The target was a DUF6624 domain-containing protein from Gammaproteobacteria, possibly a single domain of it: MHQRNASRLKEIIRAHCWPGISLVGEEASKAAWLVAQHSVSEAGFMAECVHLLEEAVAKDDAEGWHLAFLQDRVRTLAGEPQYYGTQFDVDENGWPTPFPIKDPASVNERRAQLGLDSLEERLGQMTEQERKRRANSQHAS

The starting binder was a 115-residue nanobody: EVQLVESGGGLVQTGDSLRLSCAASGSDLIIDVMAWFRQAPGKQRELVARVFIDDSIKYADFAKVRFTISRDTAKQTVYLQMSSLRPEDTAVYYCAVIPSGTLYWGQGTQVTVSS

Folding the sequences together gives this model.
Amino acid sequence: MHQRNASRLKEIIRAHCWPGISLVGEEASKAAWLVAQHSVSEAGFMAECVHLLEEAVAKDDAEGWHLAFLQDRVRTLAGEPQYYGTQFDVDENGWPTPFPIKDPASVNERRAQLGLDSLEERLGQMTEQERKRRANSQHAS
Amino acid sequence: EVQLVESGGGLVQTGDSLRLSCAASGSDLIIDVMAWFRQAPGKQRELVARVFIDDSIKYADFAKVRFTISRDTAKQTVYLQMSSLRPEDTAVYYCAVIPSGTLYWGQGTQVTVSS
């Protein structure tokens, strides 16, 4: 699935560069980002997409959070600390936990530059949702 | 939205093998994390194993010799092959997945290992 879609995105990029909002519209531009985000077997291609997306975001022709997610995916797959804290694992007790973050003290400044809420707000939402799910599931125990 | 269907649990004897399956439906996205947890009576839920989107695997210490996690991406299914089962492996086994930063849990499947 995603390898076939990656091949089609490569053809578009060769002809047109990053399919930004001005070229293809918001919905199609998001679809292109999603294909890149899921091209996990093609690390070189994903890194190329990060570079192209950086240029599109700088021109307000793509969403900043698309860049944050794709960049963090590339770094996490390479075993390197992520920049924005968008990628999550699960810990040994079943709580969502972010993969390691580079320079965590300044992560919210980097997140804000790309239009994300604070990491604490995101983690609070994810943790609260899980606490609610456990409370609901444990009524029968 | 993702729904999980677990299967493969049951009553077995010490030394037996058992293969658990968990099929995810309702998502067009590749699931980033697929995992197995277990919860024995009176104990906290604990990780057995998890596989990440790049196929990297973590095992709990008790599981890394006797259990194998695997997945079939085309079927969006995660498996747990358990061998050399012992009475202390008796628990409800749950699958868990993270497709887009939201954690989803299955209903659980009972594994009971008799002496």

Residues are numbered sequentially along each chain, not by an antibody scheme. Every statement about binding here rests on a prediction, and structures and outcomes alike were computed, not measured.

The site centred on a target strand carrying Phe88, Asp89 and Val90, with nearby loops supplying Glu92 and Phe99. Target helices presented His38, Val40, Arg73 and Leu77 to CDR1 and CDR2, and Arg122, Met126 and Glu130 to the CDR3 side. In the starting model, binder Arg50 and Lys58 formed salt bridges with target Asp89, and binder Asp32 paired with target Arg73. The framework also took part, through Phe37, Leu47 and Trp105.

The first variant was G101Q, in CDR3, where the glycine had only grazed target Arg122 and Met126. Predicted affinity rose, and this design became the incumbent, the running best on which later variants were built and judged. Gln101 lay against target Phe69, Phe88 and Arg122 and hydrogen-bonded to the backbone of Thr86. It probably filled space that glycine had left empty, while giving its amide a polar partner.

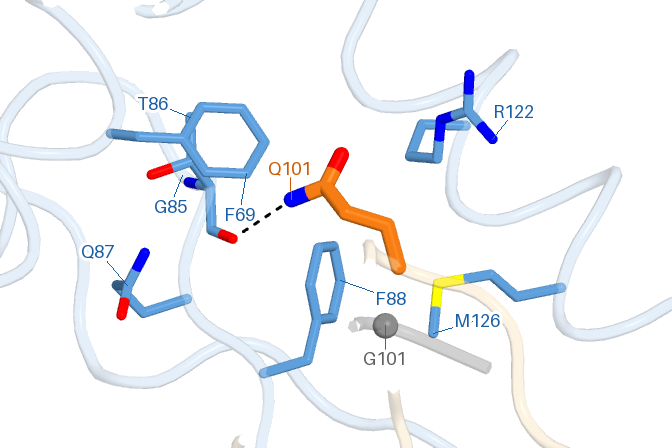
G101Q is shown with target Phe69, Thr86, Phe88 and Arg122, with the old side chain gray, the new one orange and target residues blue. Dashes in these pictures mark polar contacts in a single prediction; the text goes by what most predictions agree on, which may be fewer bonds.

R50T/I98L replaced the CDR2 arginine paired with target Asp89 and a CDR3 isoleucine that lightly touched the target's central strand. Predicted binding was far weaker. Leu98 settled against target Phe88 and Asp89, but Thr50 hardly reached Asp89. Loss of the salt bridge was the likelier cause, although the two substitutions were not separated.

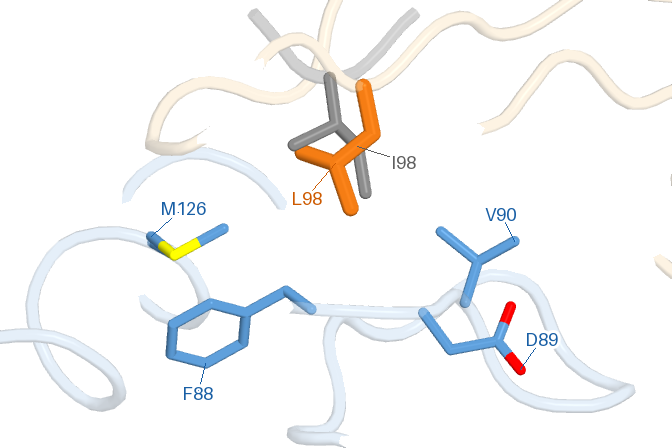
I98L is shown beside target Phe88, Asp89, Val90 and Met126.

R50M/I98N altered the same two residues, again starting from the bridge to target Asp89 and the light strand contact. The result was a large predicted loss. The binder could not be placed reliably, so there were no new contacts to interpret. Methionine keeps much of arginine's length without its charge, which may have mattered, as may a polar asparagine beside target Phe88 and Val90.

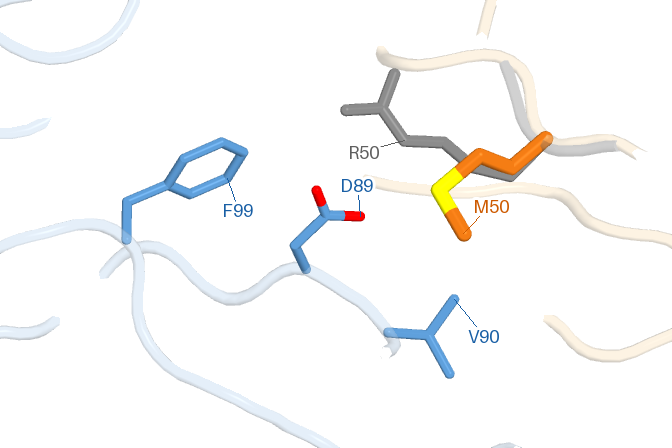
R50M is laid onto the earlier design's pose, near target Asp89, Val90 and Phe99.

I98M/Q101V changed the loosely engaged Ile98 together with the glutamine that reached target Phe69, Thr86, Phe88 and Arg122. Predicted affinity was about the same, and the incumbent stayed. Met98 rested on target Phe88 and Asp89, while Val101 met Arg122 and Met126. Closer packing at position 98 may have offset the lost glutamine contacts.

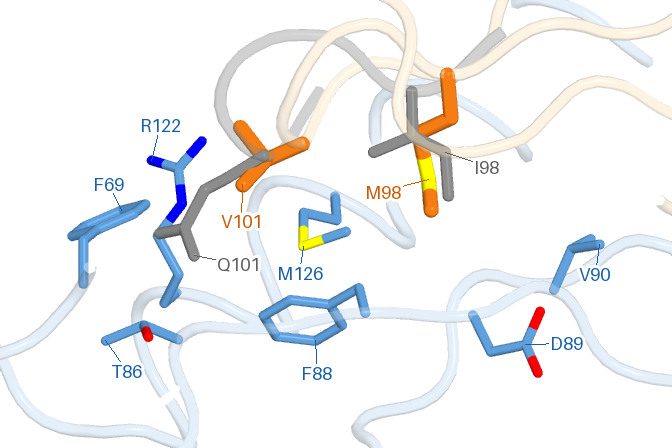
I98M and Q101V appear among target Phe69, Phe88, Asp89, Arg122 and Met126.

In CDR2, F52L/D54S replaced a phenylalanine lying against target Thr76 and Phe99 and an aspartate against Leu77. Predicted binding was stronger, and both substitutions were carried forward. Leu52 kept the contact with target Phe99, Ser54 only brushed Leu77, and binder Val33 and Ile98 gained contacts with target Phe99 and Asp89, respectively. Smaller side chains may have let the binder settle closer, or removing a charge beside a leucine may have helped. Neither substitution could be credited alone.

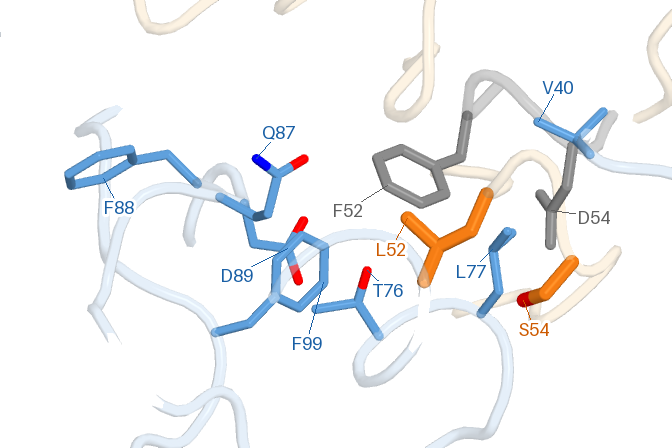
F52L and D54S are shown with target Thr76, Leu77 and Phe99.

D32I/A35R acted on CDR1. By this stage Asp32 only skimmed target Arg73, Thr76 and Phe99, and Ala35 scarcely reached Val90. Predicted affinity fell. Yet Ile32 packed against target Arg73, and Arg35 formed a salt bridge with Asp89 and a hydrogen bond to the backbone of Val90. These contacts did not explain the loss, though burying another positive charge near binder Arg50 could have been costly.

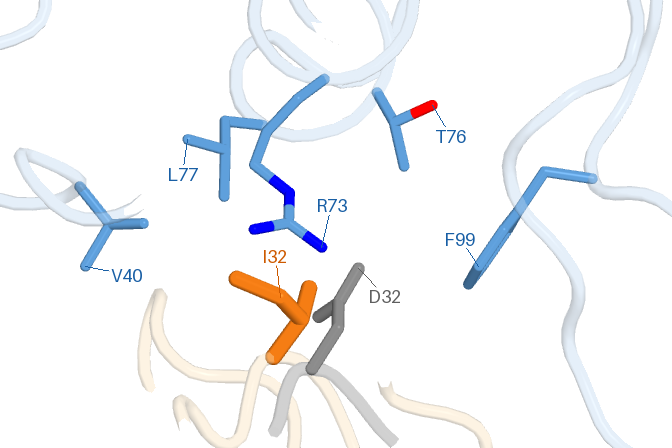
D32I is shown near target Arg73, Thr76, Leu77 and Phe99.

L52M/L103I exchanged two binder leucines, the first touching target Phe99 and the second Val90. The pair was predicted to be harmful. Met52 still met target Phe99, while Ile103 shifted to Pro96. A more flexible methionine or a differently branched isoleucine might have fitted less well, but the contacts gave no clear reason.

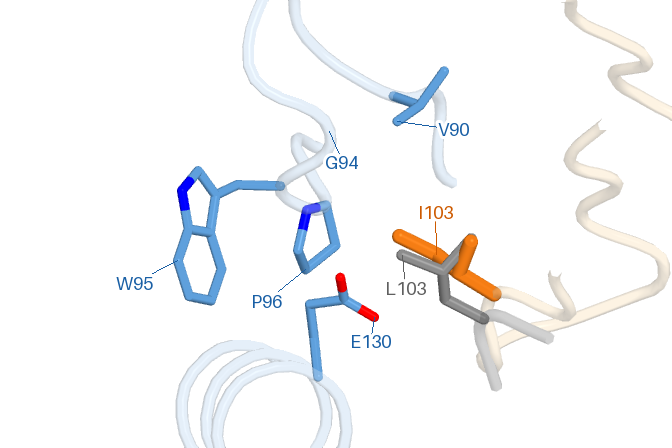
L103I is shown with target Val90, Gly94, Pro96 and Glu130.

Q101S/L103Y shortened the glutamine that lay against target Phe69, Phe88 and Arg122 and enlarged the leucine on Val90. Predicted affinity fell sharply. Tyr103 touched target Val90, Gly94 and Glu130 and hydrogen-bonded to the Gly94 backbone, but Ser101 made only glancing contacts, and binder Ile98 lost its packing on the strand. Serine was probably too short to replace glutamine, although the bulky tyrosine may also have displaced the loop.

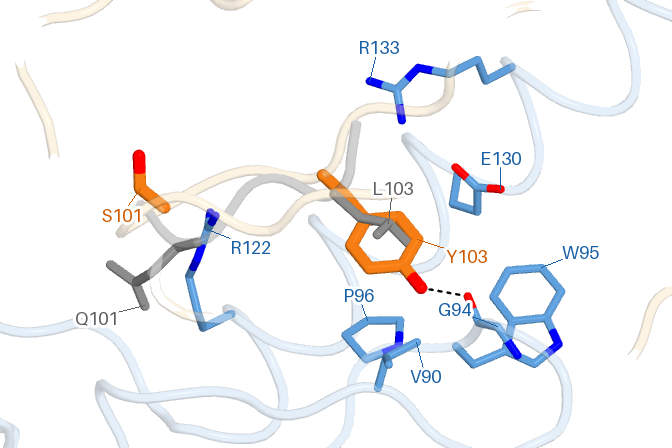
Q101S and L103Y appear with target Val90, Gly94, Arg122 and Glu130.

D28N/R50H changed a CDR1 aspartate whose backbone hydrogen-bonded to target His38, along with the arginine bridged to Asp89. Predicted binding was much weaker. Asn28 kept only a faint contact with target His38, and His50 made a hydrogen bond to Asp89 in place of the salt bridge. A shorter, mostly neutral histidine was probably a poor stand-in for arginine, and the change at position 28 may have added to the loss.

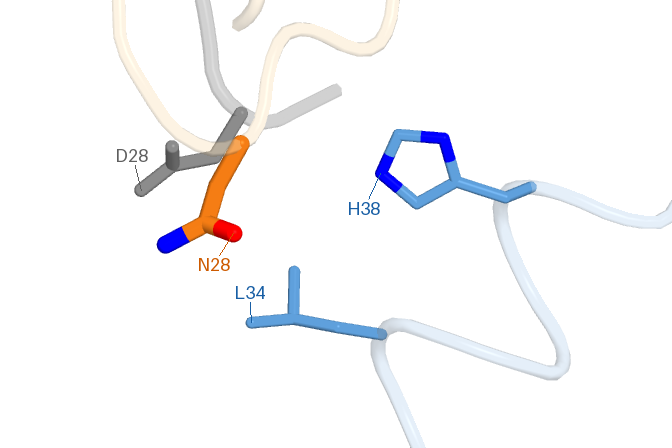
D28N is shown beside target Leu34 and His38.

D28I altered that aspartate alone, again starting from its backbone bond to target His38. This brought a predicted loss. The bond disappeared, and Ile28 merely grazed target Met1. Because the bond came from the main chain, the isoleucine probably acted by changing how the loop sat, while finding little to bury itself against.

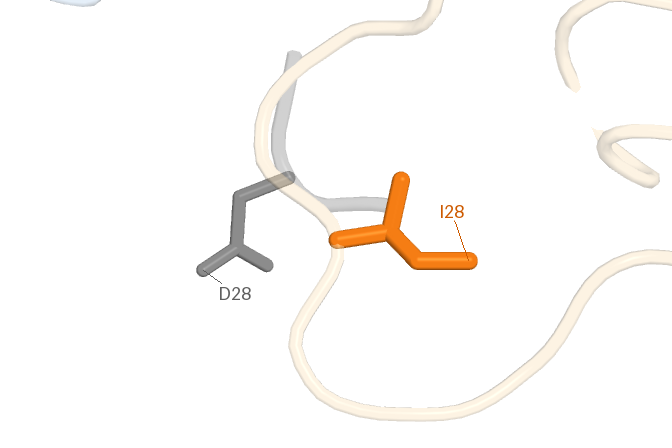
D28I is shown with no target residue close enough to be drawn.

S54M lengthened the CDR2 serine at the edge of target Leu77. It was predicted to be harmless but no improvement, and was not kept. Both Met54 and its neighbour Ile53 now leaned on target Leu77. The added hydrophobic contact may have been too peripheral to repay the cost of ordering a flexible side chain.

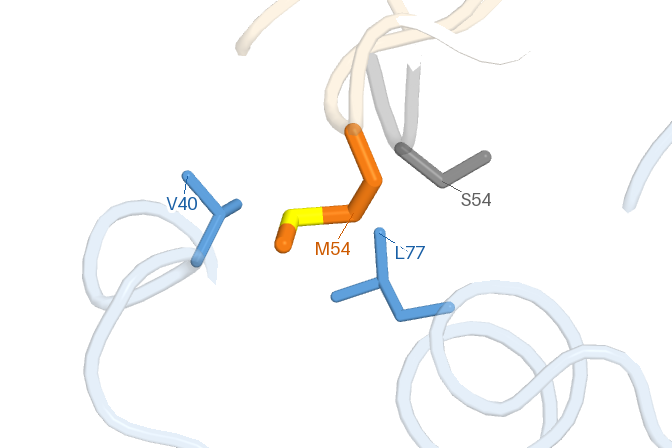
S54M is shown with target Val40 and Leu77.

D28T/T102H replaced the aspartate bonded to target His38 and a CDR3 threonine in slight contact with Met126 and Gln129. Predicted affinity held roughly level, leaving the incumbent in place. Thr28 preserved the backbone bond, and His102 packed against target Gln129 and hydrogen-bonded to it. This suggested that position 28 could do without its charge if the backbone bond survived, although compensation by His102 was not excluded.

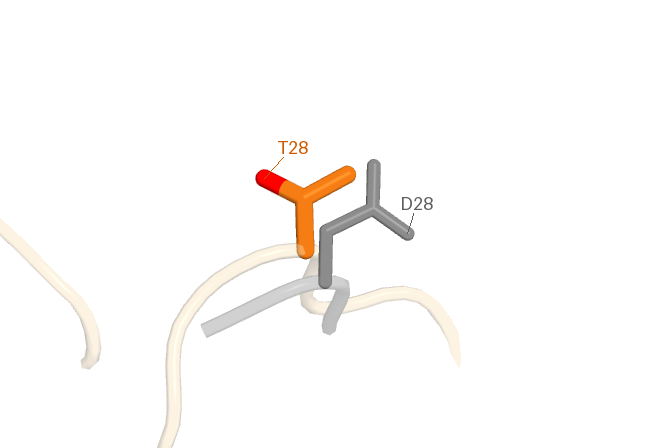
D28T is shown alone, as no target residue lay near enough to draw.

R50L removed the arginine that lay against target Asp89 and paired with its charge, with no accompanying substitution. Predicted affinity dropped steeply, and the model gave no dependable placement of the binder. This isolated the importance of Arg50. Together with the threonine, methionine and histidine variants, it suggested that target Asp89 needed a long, positively charged partner at this position.

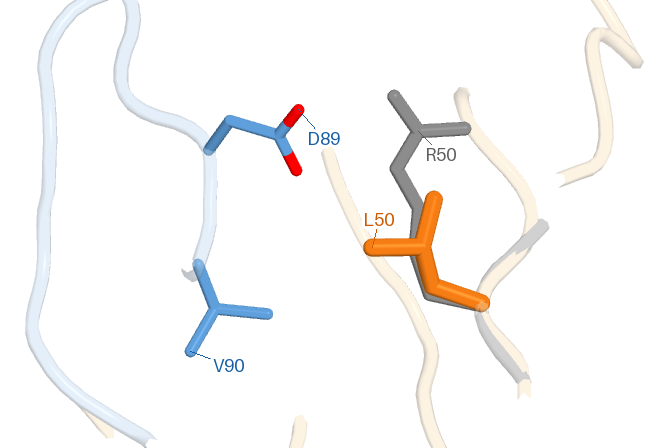
R50L is laid onto the earlier design's pose, beside target Asp89 and Val90.

Q101V, by itself, replaced the glutamine resting against target Phe69, Phe88 and Arg122. The predicted loss was large. Val101 kept only the Arg122 contact, and was apparently too short to reach the aromatic rings. The same substitution had been tolerated alongside I98M, so Met98 may have compensated there. That earlier variant also lacked F52L/D54S, however, so the comparison was not clean.

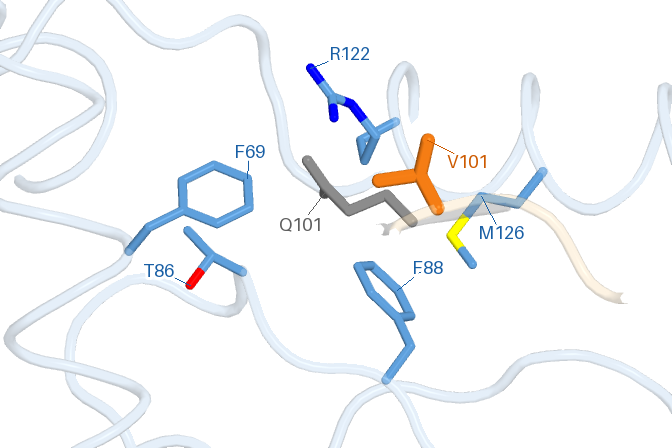
Q101V is shown among target Phe69, Thr86, Phe88, Arg122 and Met126.

L29T put a smaller, polar residue in place of the CDR1 leucine touching target Leu34. Predicted binding was essentially unchanged, and the incumbent kept its leucine. Thr29 made only light contact with target Leu34 and His38, which suggested that the leucine's packing there contributed little.

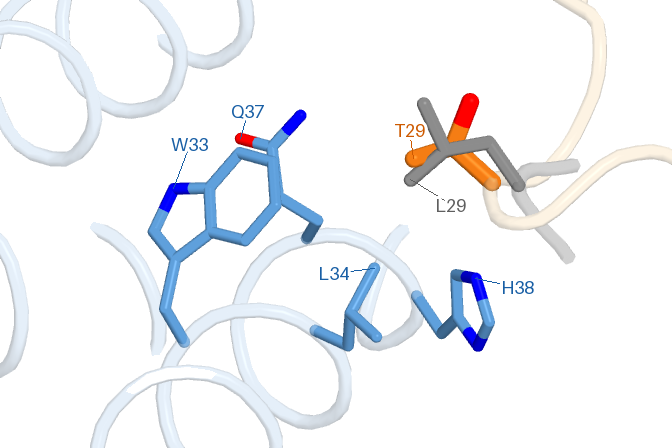
L29T is shown near target Trp33, Leu34, Gln37 and His38.

I30P replaced a CDR1 isoleucine that touched target His38 and made backbone hydrogen bonds to His38 and Arg73. It gave a predicted gain and became the incumbent. Pro30 nestled among target Gln37, His38, Val40 and Arg73, keeping the backbone bond to Arg73 but not the one to His38. Elsewhere, binder Val33 gained contact with target Asp89, Ile53 met target Leu77, and Gln101 regained its bond to target Thr86. The proline ring probably fitted this helical surface well and may have stiffened the loop in a suitable shape.

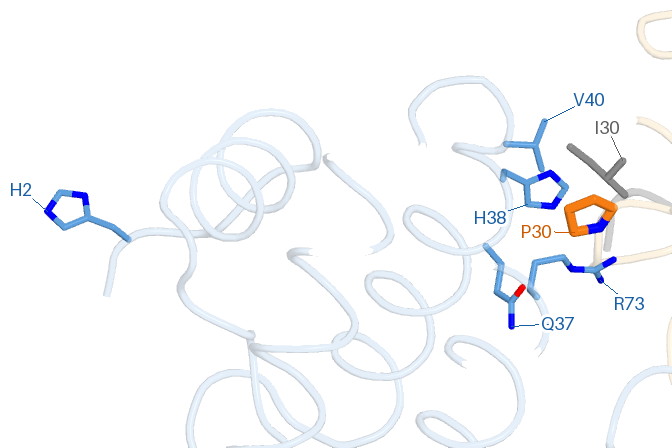
I30P is shown with target Gln37, His38, Val40 and Arg73.

The best design overall carried I30P/F52L/D54S/G101Q. Its predicted binding was far stronger than that of the starting nanobody, and its interface was modelled with confidence. Its sequence was: EVQLVESGGGLVQTGDSLRLSCAASGSDLPIDVMAWFRQAPGKQRELVARVLISDSIKYADFAKVRFTISRDTAKQTVYLQMSSLRPEDTAVYYCAVIPSQTLYWGQGTQVTVSS

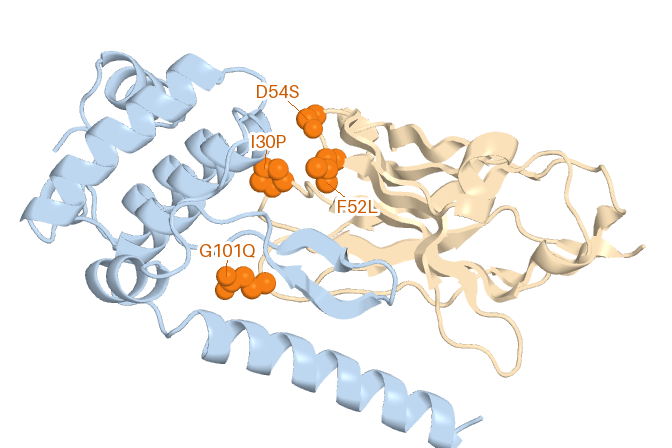
The whole final complex is shown with the target pale blue, the binder pale orange and the side chains that differ from the start as orange spheres.

The predictions favored a binder anchored by Arg50, paired with target Asp89, and by Gln101, long enough to reach target Phe69 and Phe88 and polar enough to bond with Thr86 and Arg122. Around these they favored proline at binder position 30, against the target helices, and the combination of Leu52 on target Phe99 with a neutral residue at 54. Hydrophobic Ile98 and Leu103 were retained. So were the framework contacts of Phe37 with target Val90, Leu47 with Glu92 and Trp105 with Glu130, although no variant tested them. Binder positions 29 and 54, and possibly 102, had room for change.

The clearest things to avoid were removing the charge at binder position 50 and shortening residue 101 without compensation, followed by substitutions at 28 that lost the backbone bond to target His38. The pairs D32I/A35R and L52M/L103I were also disfavored. Extra contacts alone were a poor guide, since several variants gained hydrogen bonds or packing with no rise in predicted affinity.